# Side-chain edits in a nanobody directed at the TFIIS central domain

A small helical domain poses a problem of solvation. Its exposed nonpolar side chains lie among acids, bases and amides, so a binder that covers them must also replace the hydrogen bonds that the polar groups made with water. The target here was such a domain, the TFIIS central domain of transcription elongation factor A protein 2 from Rattus norvegicus, and the binder was a nanobody (VHH). All structures and effects on binding described here were computed, and none was measured.

Target sequence: VRNKCREMLTLALQTDHDHVAVGVSCEHLSSQIEECIFLDVGNTDMKYKNRVRSRISNLKDAKNPGLRRNVLCGAITPQQIAVMTSEEMASDELKEIRKAMTKEAIREHQMARTGGT

Starting nanobody: QVQLQESGGGLVQAGGSLRLSCTTSGFTGSPFIISWFRQAPGEEREFVGRIRVLTGDIRYADSVKGRFTISRDNAKNTFYLQMNSLKTEDTAVYYCAAVFVGDRNAYWGQGTQVTVSS

Here is the predicted structure of the unmutated complex.
Amino acid sequence: VRNKCREMLTLALQTDHDHVAVGVSCEHLSSQIEECIFLDVGNTDMKYKNRVRSRISNLKDAKNPGLRRNVLCGAITPQQIAVMTSEEMASDELKEIRKAMTKEAIREHQMARTGGT
Amino acid sequence: QVQLQESGGGLVQAGGSLRLSCTTSGFTGSPFIISWFRQAPGEEREFVGRIRVLTGDIRYADSVKGRFTISRDNAKNTFYLQMNSLKTEDTAVYYCAAVFVGDRNAYWGQGTQVTVSS
Repeated sequence: VRNKCREMLTLALQTDHDHVAVGVSCEHLSSQIEECIFLDVGNTDMKYKNRVRSRISNLKDAKNPGLRRNVLCGAITPQQIAVMTSEEMASDELKEIRKAMTKEAIREHQMARTGGT
Repeated sequence: QVQLQESGGGLVQAGGSLRLSCTTSGFTGSPFIISWFRQAPGEEREFVGRIRVLTGDIRYADSVKGRFTISRDNAKNTFYLQMNSLKTEDTAVYYCAAVFVGDRNAYWGQGTQVTVSS
């Protein structure tokens, strides 16, 4: 079940060949997304399957190619896309999430420097 | 390098309580998800609960809901599993697992034994 979900996520990330110029392994990225979904849900029952189907559908969405492109380029991490709501994946909510993720990345960079002294 | 270490396991009588700790060390980012699993001998690993760290959203398995509570230290490097009203069915090795912001790996602890006697 988990391997099939990873394959389907890989294909979703490859929609419209958007992955080609980025040079990222879609197989590796899909595995990371699936792992986060599994740790969040805890099993492979209906809630897990619905989550995976939701991500596949949103990553393939021709009306919102920005979501897929942001995941491919790392602007949205596998951890983040794994737990986003449908509202957060929509265009207006995606703008708010990108702003929050940028702030968190800056904060984590500052923590890494401090923790590394 | 990220390390997860569980502690607080031991022997307890049914109806008793234990608090497990999951301490994170060696990582430069914030935890994103902390999950607890357990495994009894000869059985598959079973979900216990998880916290989405940024939102504080917590989910429990039905078998432990109302008896177990996940929380974190204000210092934010330790997560707790408070286990109350323990039953013999709760006997297992308990593991914590984590994913961190900006880290592509998932990390697992080595586990801590919990034994509930009647």

Residues are numbered sequentially along each chain, without an antibody numbering scheme. Every edit was made in the binder, and each step was compared with the parent sequence, meaning the best design up to that point. The starting nanobody could not be placed on the target with confidence.

## Step 1: S35Y

Binder S35 in CDR1, which had no assignable partner, was enlarged to tyrosine. The edit was disfavored by the calculation and was dropped. The variant also lacked a reliable binding mode, so contacts could not explain the result.

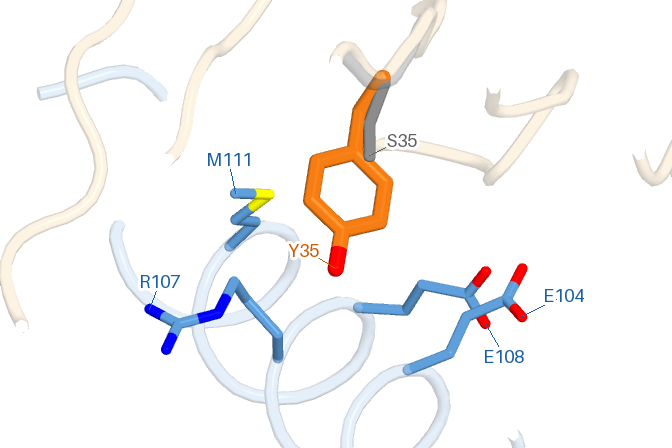
S35Y near target E104, R107, E108 and M111, with the old binder laid onto the new pose, the old side chain in gray, the new one in orange and target residues in blue. Each close-up shows one of several predicted models, with close polar atoms joined by dashes; the discussion ignores those that don't recur across predictions.

## Step 2: S30Y/I33T/R50Y

Tyrosines replaced S30 in CDR1 and R50 in CDR2, and I33 in CDR1 became the smaller, polar threonine. The old residues had no known contacts. Predicted affinity fell. The placement remained uncertain, and the effect of removing a positive charge could not be separated from the changes in size and polarity.

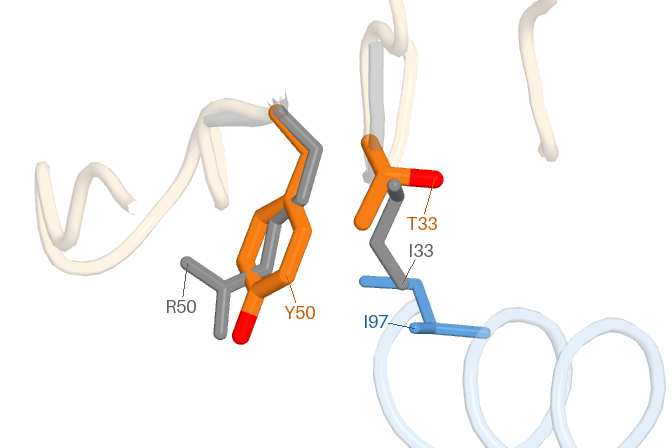
I33T and R50Y near target I97, with the old binder superimposed on the new pose.

## Step 3: R50K/R104S

Two binder arginines without defined partners were edited: R50 in CDR2 kept its charge as lysine, while R104 in CDR3 lost it as serine. Together they were predicted to impair binding. No dependable complex emerged to show which edit was responsible.

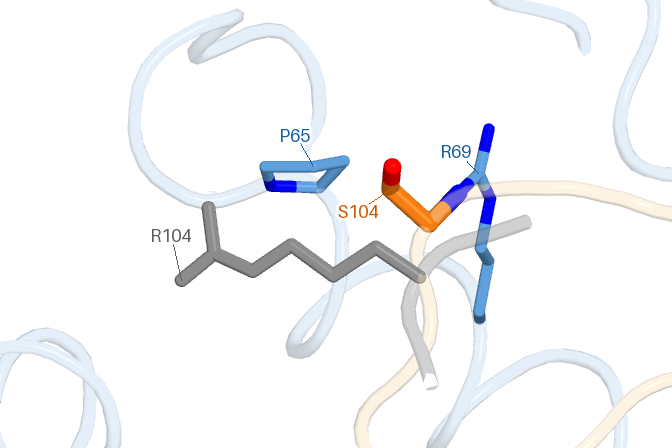
R104S near target P65 and R69, with the old binder laid onto the new pose.

## Step 4: I33L/T55V/V99G

This step moved the branch point of I33 in CDR1, exchanged the hydroxyl of T55 in CDR2 for a methyl group and removed the side chain of V99 in CDR3. None had an established contact. The combination was computed to be unfavorable. Glycine may have loosened CDR3, but the model was too uncertain to support a structural explanation.

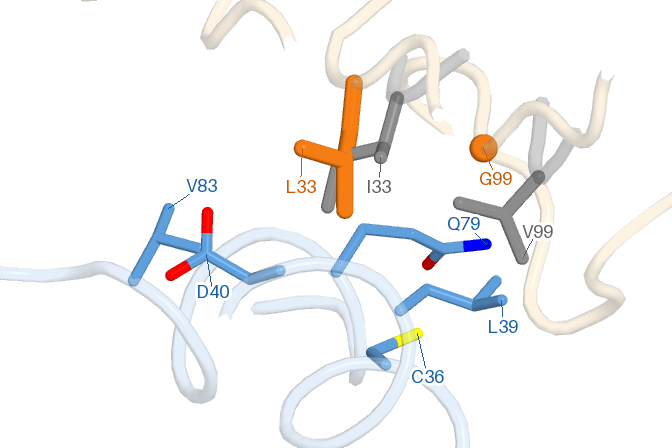
I33L and V99G with target C36, L39, D40, Q79 and V83.

## Step 5: I33Y/R50F/V101K

Aromatic rings replaced I33 in CDR1 and R50 in CDR2, and lysine replaced V101 in CDR3, all at positions with unknown partners. The calculation disfavored the set. The nanobody again had no trustworthy orientation, which left the cause open.

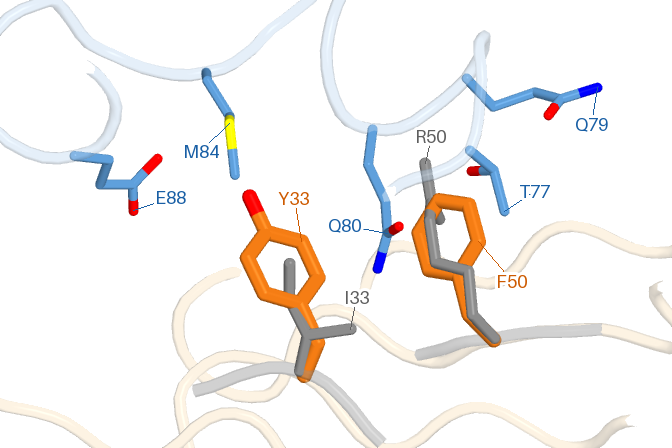
I33Y and R50F near target T77, Q79, Q80, M84 and E88, with the old binder overlaid on the new pose.

## Step 6: I33H/R52M/A97L

Each loop received an edit at a residue with undetermined contacts: a polar ring for I33 in CDR1, a neutral chain for R52 in CDR2 and more bulk for A97 in CDR3. These changes were predicted to destabilize the complex. No credible interface was available to explain why.

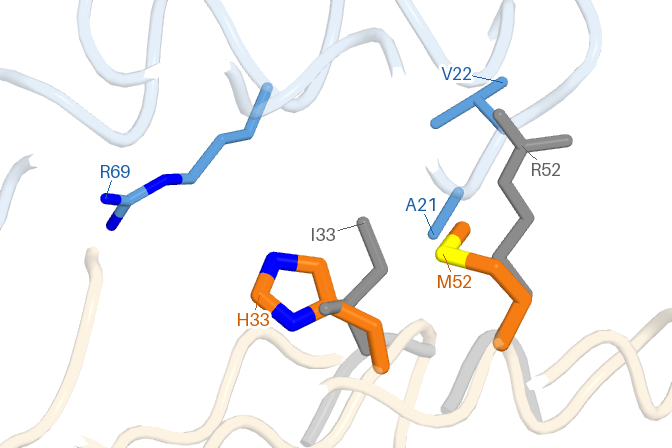
R52M and I33H near target A21, V22 and R69, with the old binder laid onto the new pose.

## Step 7: F100L

Binder F100 in CDR3, likewise without an assigned partner, became leucine, which is nonpolar but has no ring. Predicted affinity fell, and the starting nanobody remained the parent sequence. The binding mode was still unresolved, so the role of the ring was unclear.

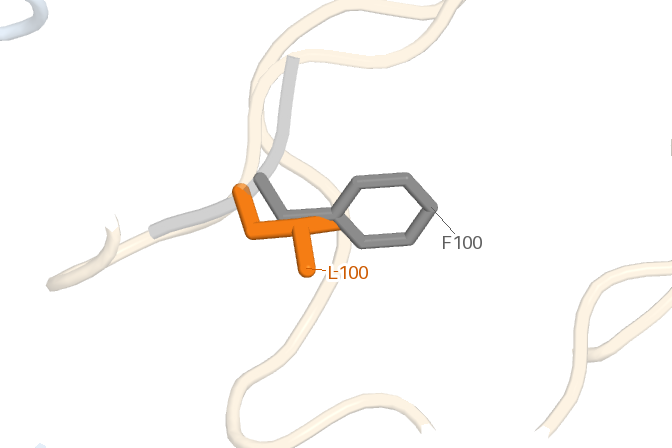
F100L, with no target residue close enough to be drawn.

## Step 8: V99T

Binder V99 in CDR3, whose contacts were undefined, became threonine, which has nearly the same shape but carries a hydroxyl. The edit was favored by the calculation, and the variant became the parent sequence.

The nanobody now adopted an interpretable pose, with T99 resting against target Q79. Binder F37 lay on target F38 and L39, and binder R52 paired with target D40. A small polar side chain may have suited the neighboring glutamine, although no hydrogen bond from the new hydroxyl to the target was identified.

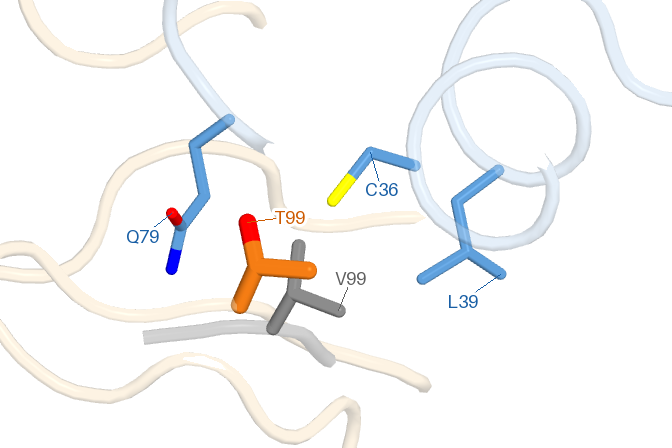
V99T with target C36, L39 and Q79.

## Step 9: V101R

Arginine replaced V101 in CDR3, which had made no persistent contact with the target. The edit was predicted to impair binding and was not kept.

R101 formed a salt bridge with target E108 and a hydrogen bond to the backbone of target A105, lying against both residues. Binder S30 also gained hydrogen bonds to target E108. However, binder F32 exchanged target V83 for C36, and binder F37 lost target F38 and L39. The new polar contacts, which compete with water, probably did not repay the loss of nonpolar packing.

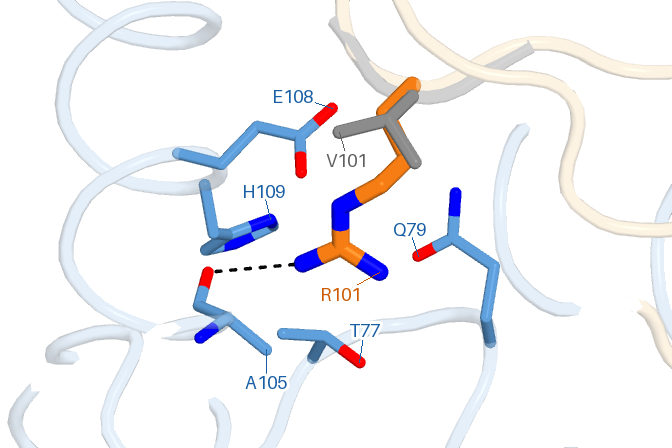
V101R with target T77, Q79, A105, E108 and H109, the old binder being superimposed on the new pose.

## Step 10: R52Y

Binder R52 in CDR2 was changed to tyrosine. The arginine had formed a salt bridge with target D40 and touched target V83, while lying near the like charge of target R51. Predicted affinity fell sharply, and the variant could no longer be placed reliably. Tyrosine cannot form the ion pair, which suggested that attraction to D40 outweighed repulsion from R51 in this pose. The rigid ring may also have fitted poorly.

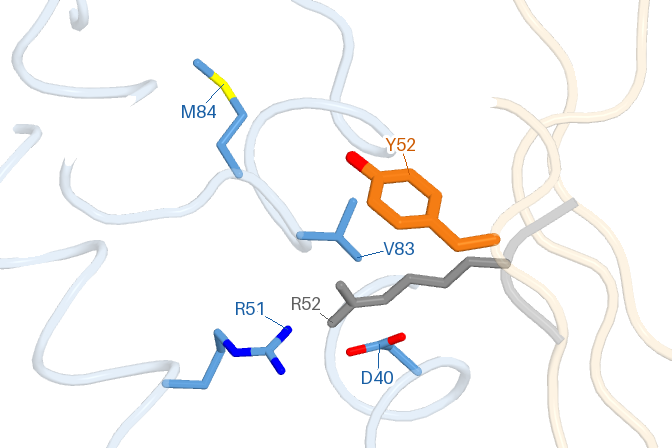
R52Y with target D40, R51, V83 and M84.

## Step 11: R104P

Proline replaced R104 in CDR3, which had rested against target Q32 and P78. Predicted affinity was essentially unchanged, and the parent sequence was retained.

P104 kept only the contact with target Q32. Binder R59 gained packing against target V41, whereas binder W108 lost its hydrogen bond to target E35 and its contact with target L39. These changes may have offset one another, and the charge at binder position 104 appeared dispensable in this background.

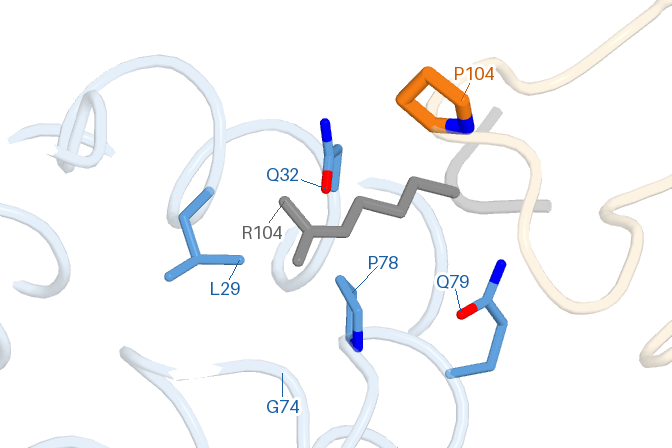
R104P with target L29, Q32, G74, P78 and Q79.

## Step 12: F32E

Binder F32 in CDR1, which had covered target Q79 and V83, became glutamate. This was computed to be strongly unfavorable, and no well-defined complex remained. The likely reason was that the edit removed a broad nonpolar surface and put a carboxylate, which is costly to strip of water, beside a valine.

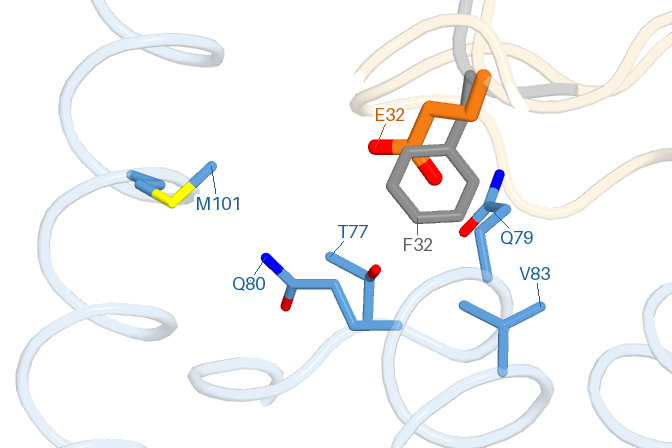
F32E with target T77, Q79, Q80, V83 and M101.

## Step 13: R52N/D103H/A106F

Asparagine replaced R52 in CDR2, the partner of target D40 and V83. In CDR3, histidine replaced D103, whose backbone had hydrogen-bonded to target Q79, and phenylalanine replaced A106, which had touched target E35. The calculation neither clearly favored nor disfavored the set, and the parent sequence stayed in place.

The nanobody took a different pose. N52 hydrogen-bonded to target N70, the H103 backbone bonded to target R69, and F106 lay against target D18, A21, V22 and R69. This alternative interface probably compensated for the lost salt bridge, so the result did not show that R52 was expendable in the earlier pose.

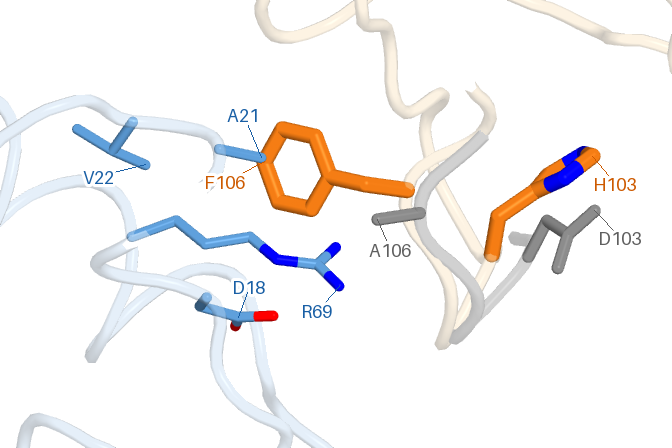
A106F and D103H with target D18, A21, V22 and R69, the old binder being laid onto the new pose.

## Step 14: T99V/V101R/D103S

Within CDR3, T99 reverted to valine, V101 became arginine and D103 became serine. T99 had touched target Q79, the D103 backbone had hydrogen-bonded to it, and V101 had lacked a lasting partner. The combination was predicted to stabilize the complex and became the parent sequence.

V99 met target C36, and R101 only grazed target T77, Q79 and Q80. The S103 backbone hydrogen-bonded to target Q32 and Q79. Binder G102 gained a backbone bond to Q79 as binder F100 lost one. Binder F32 and R59 gained contacts with target C36 and V41, respectively, while binder F37 lost target L39 and binder R104 lost target P78.

Valine at position 99 and arginine at position 101 had each been the less favored choice when compared singly, so context evidently mattered. Removing the aspartate may have let CDR3 settle differently, but no variant isolated D103S.

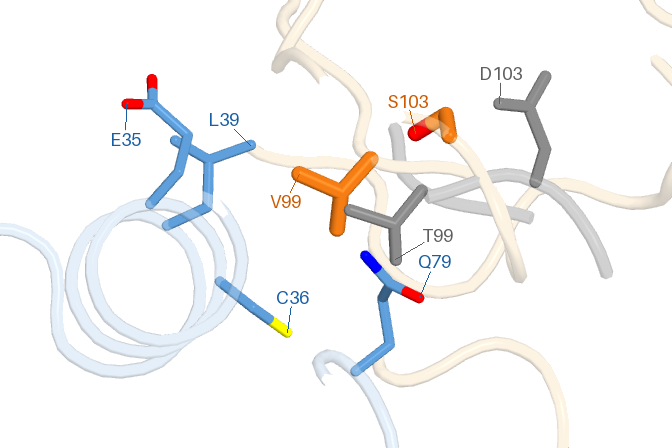
T99V and D103S with target E35, C36, L39 and Q79.

## Step 15: G29S/I33L

In CDR1, serine replaced G29, which had no stable target contact, and leucine replaced I33, which had lain against target L39 and D40. Predicted affinity rose slightly, and both edits were kept.

S29 found no regular partner, and L33 retained the partners of isoleucine. Binder F37 regained target L39, binder R101 settled against target T77, and the backbone of binder A106 hydrogen-bonded to target E35, while binder V99 lost target C36. A small adjustment in fit was a plausible cause. Neither edit could be credited alone, and I33L had also been part of the disfavored set in step 4.

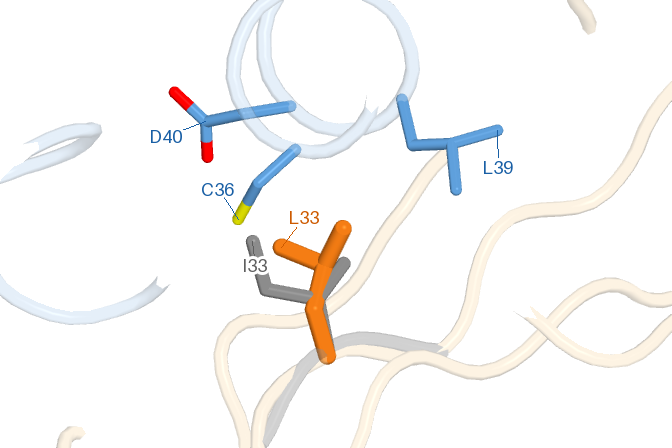
I33L with target C36, L39 and D40, the old binder being overlaid on the new pose.

## The resulting design and the preferences of the site

The best design came from step 15 and differed from the start by G29S/I33L/V101R/D103S. It was strongly favored over the starting nanobody by the calculation, although its interface was predicted with only moderate confidence.

Final nanobody: QVQLQESGGGLVQAGGSLRLSCTTSGFTSSPFLISWFRQAPGEEREFVGRIRVLTGDIRYADSVKGRFTISRDNAKNTFYLQMNSLKTEDTAVYYCAAVFRGSRNAYWGQGTQVTVSS

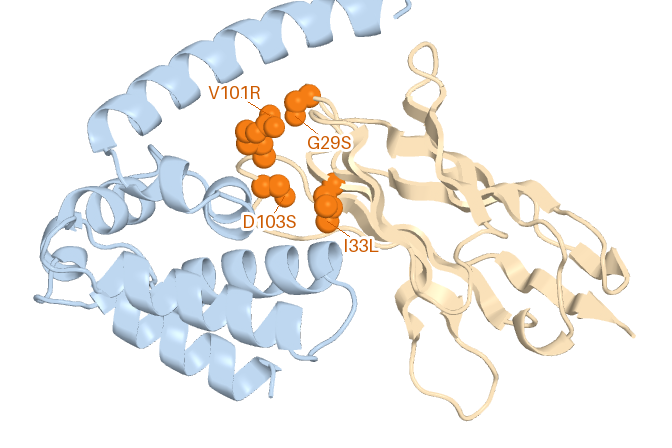
The whole final complex, with the target in pale blue, the binder in pale orange and the side chains that differ from the start as orange spheres.

The predictions favored a nonpolar center around target L39, which was contacted by binder L33, S35 and A97 and by framework residues F37 and W108. F37 also reached target F38 and, with framework F47, target G42. The ring of binder F32 spanned target C36, Q79, Q80 and V83. Positions 32 and 37 thus appeared to suit aromatic side chains, position 33 an aliphatic one, and position 35 a small residue able to hydrogen-bond to the backbone of target L39.

Beside this center, the favored design met target D40 with salt bridges from binder R50 and R52. Binder R59 hydrogen-bonded to the backbone of target V41, despite the nearby positive charge of target K47. CDR3 engaged target Q79 through a compact side chain at position 99 and the backbone at positions 102 and 103, and target E35 through A106, suggesting that loop shape mattered alongside side-chain identity.

The predictions argued most strongly against an acid at binder position 32 and against trading R52 for tyrosine. With less structural support, they also disfavored tyrosine at position 35 and leucine at position 100. A new peripheral salt bridge brought no predicted net benefit when it came with the loss of packing on target F38, L39 and V83.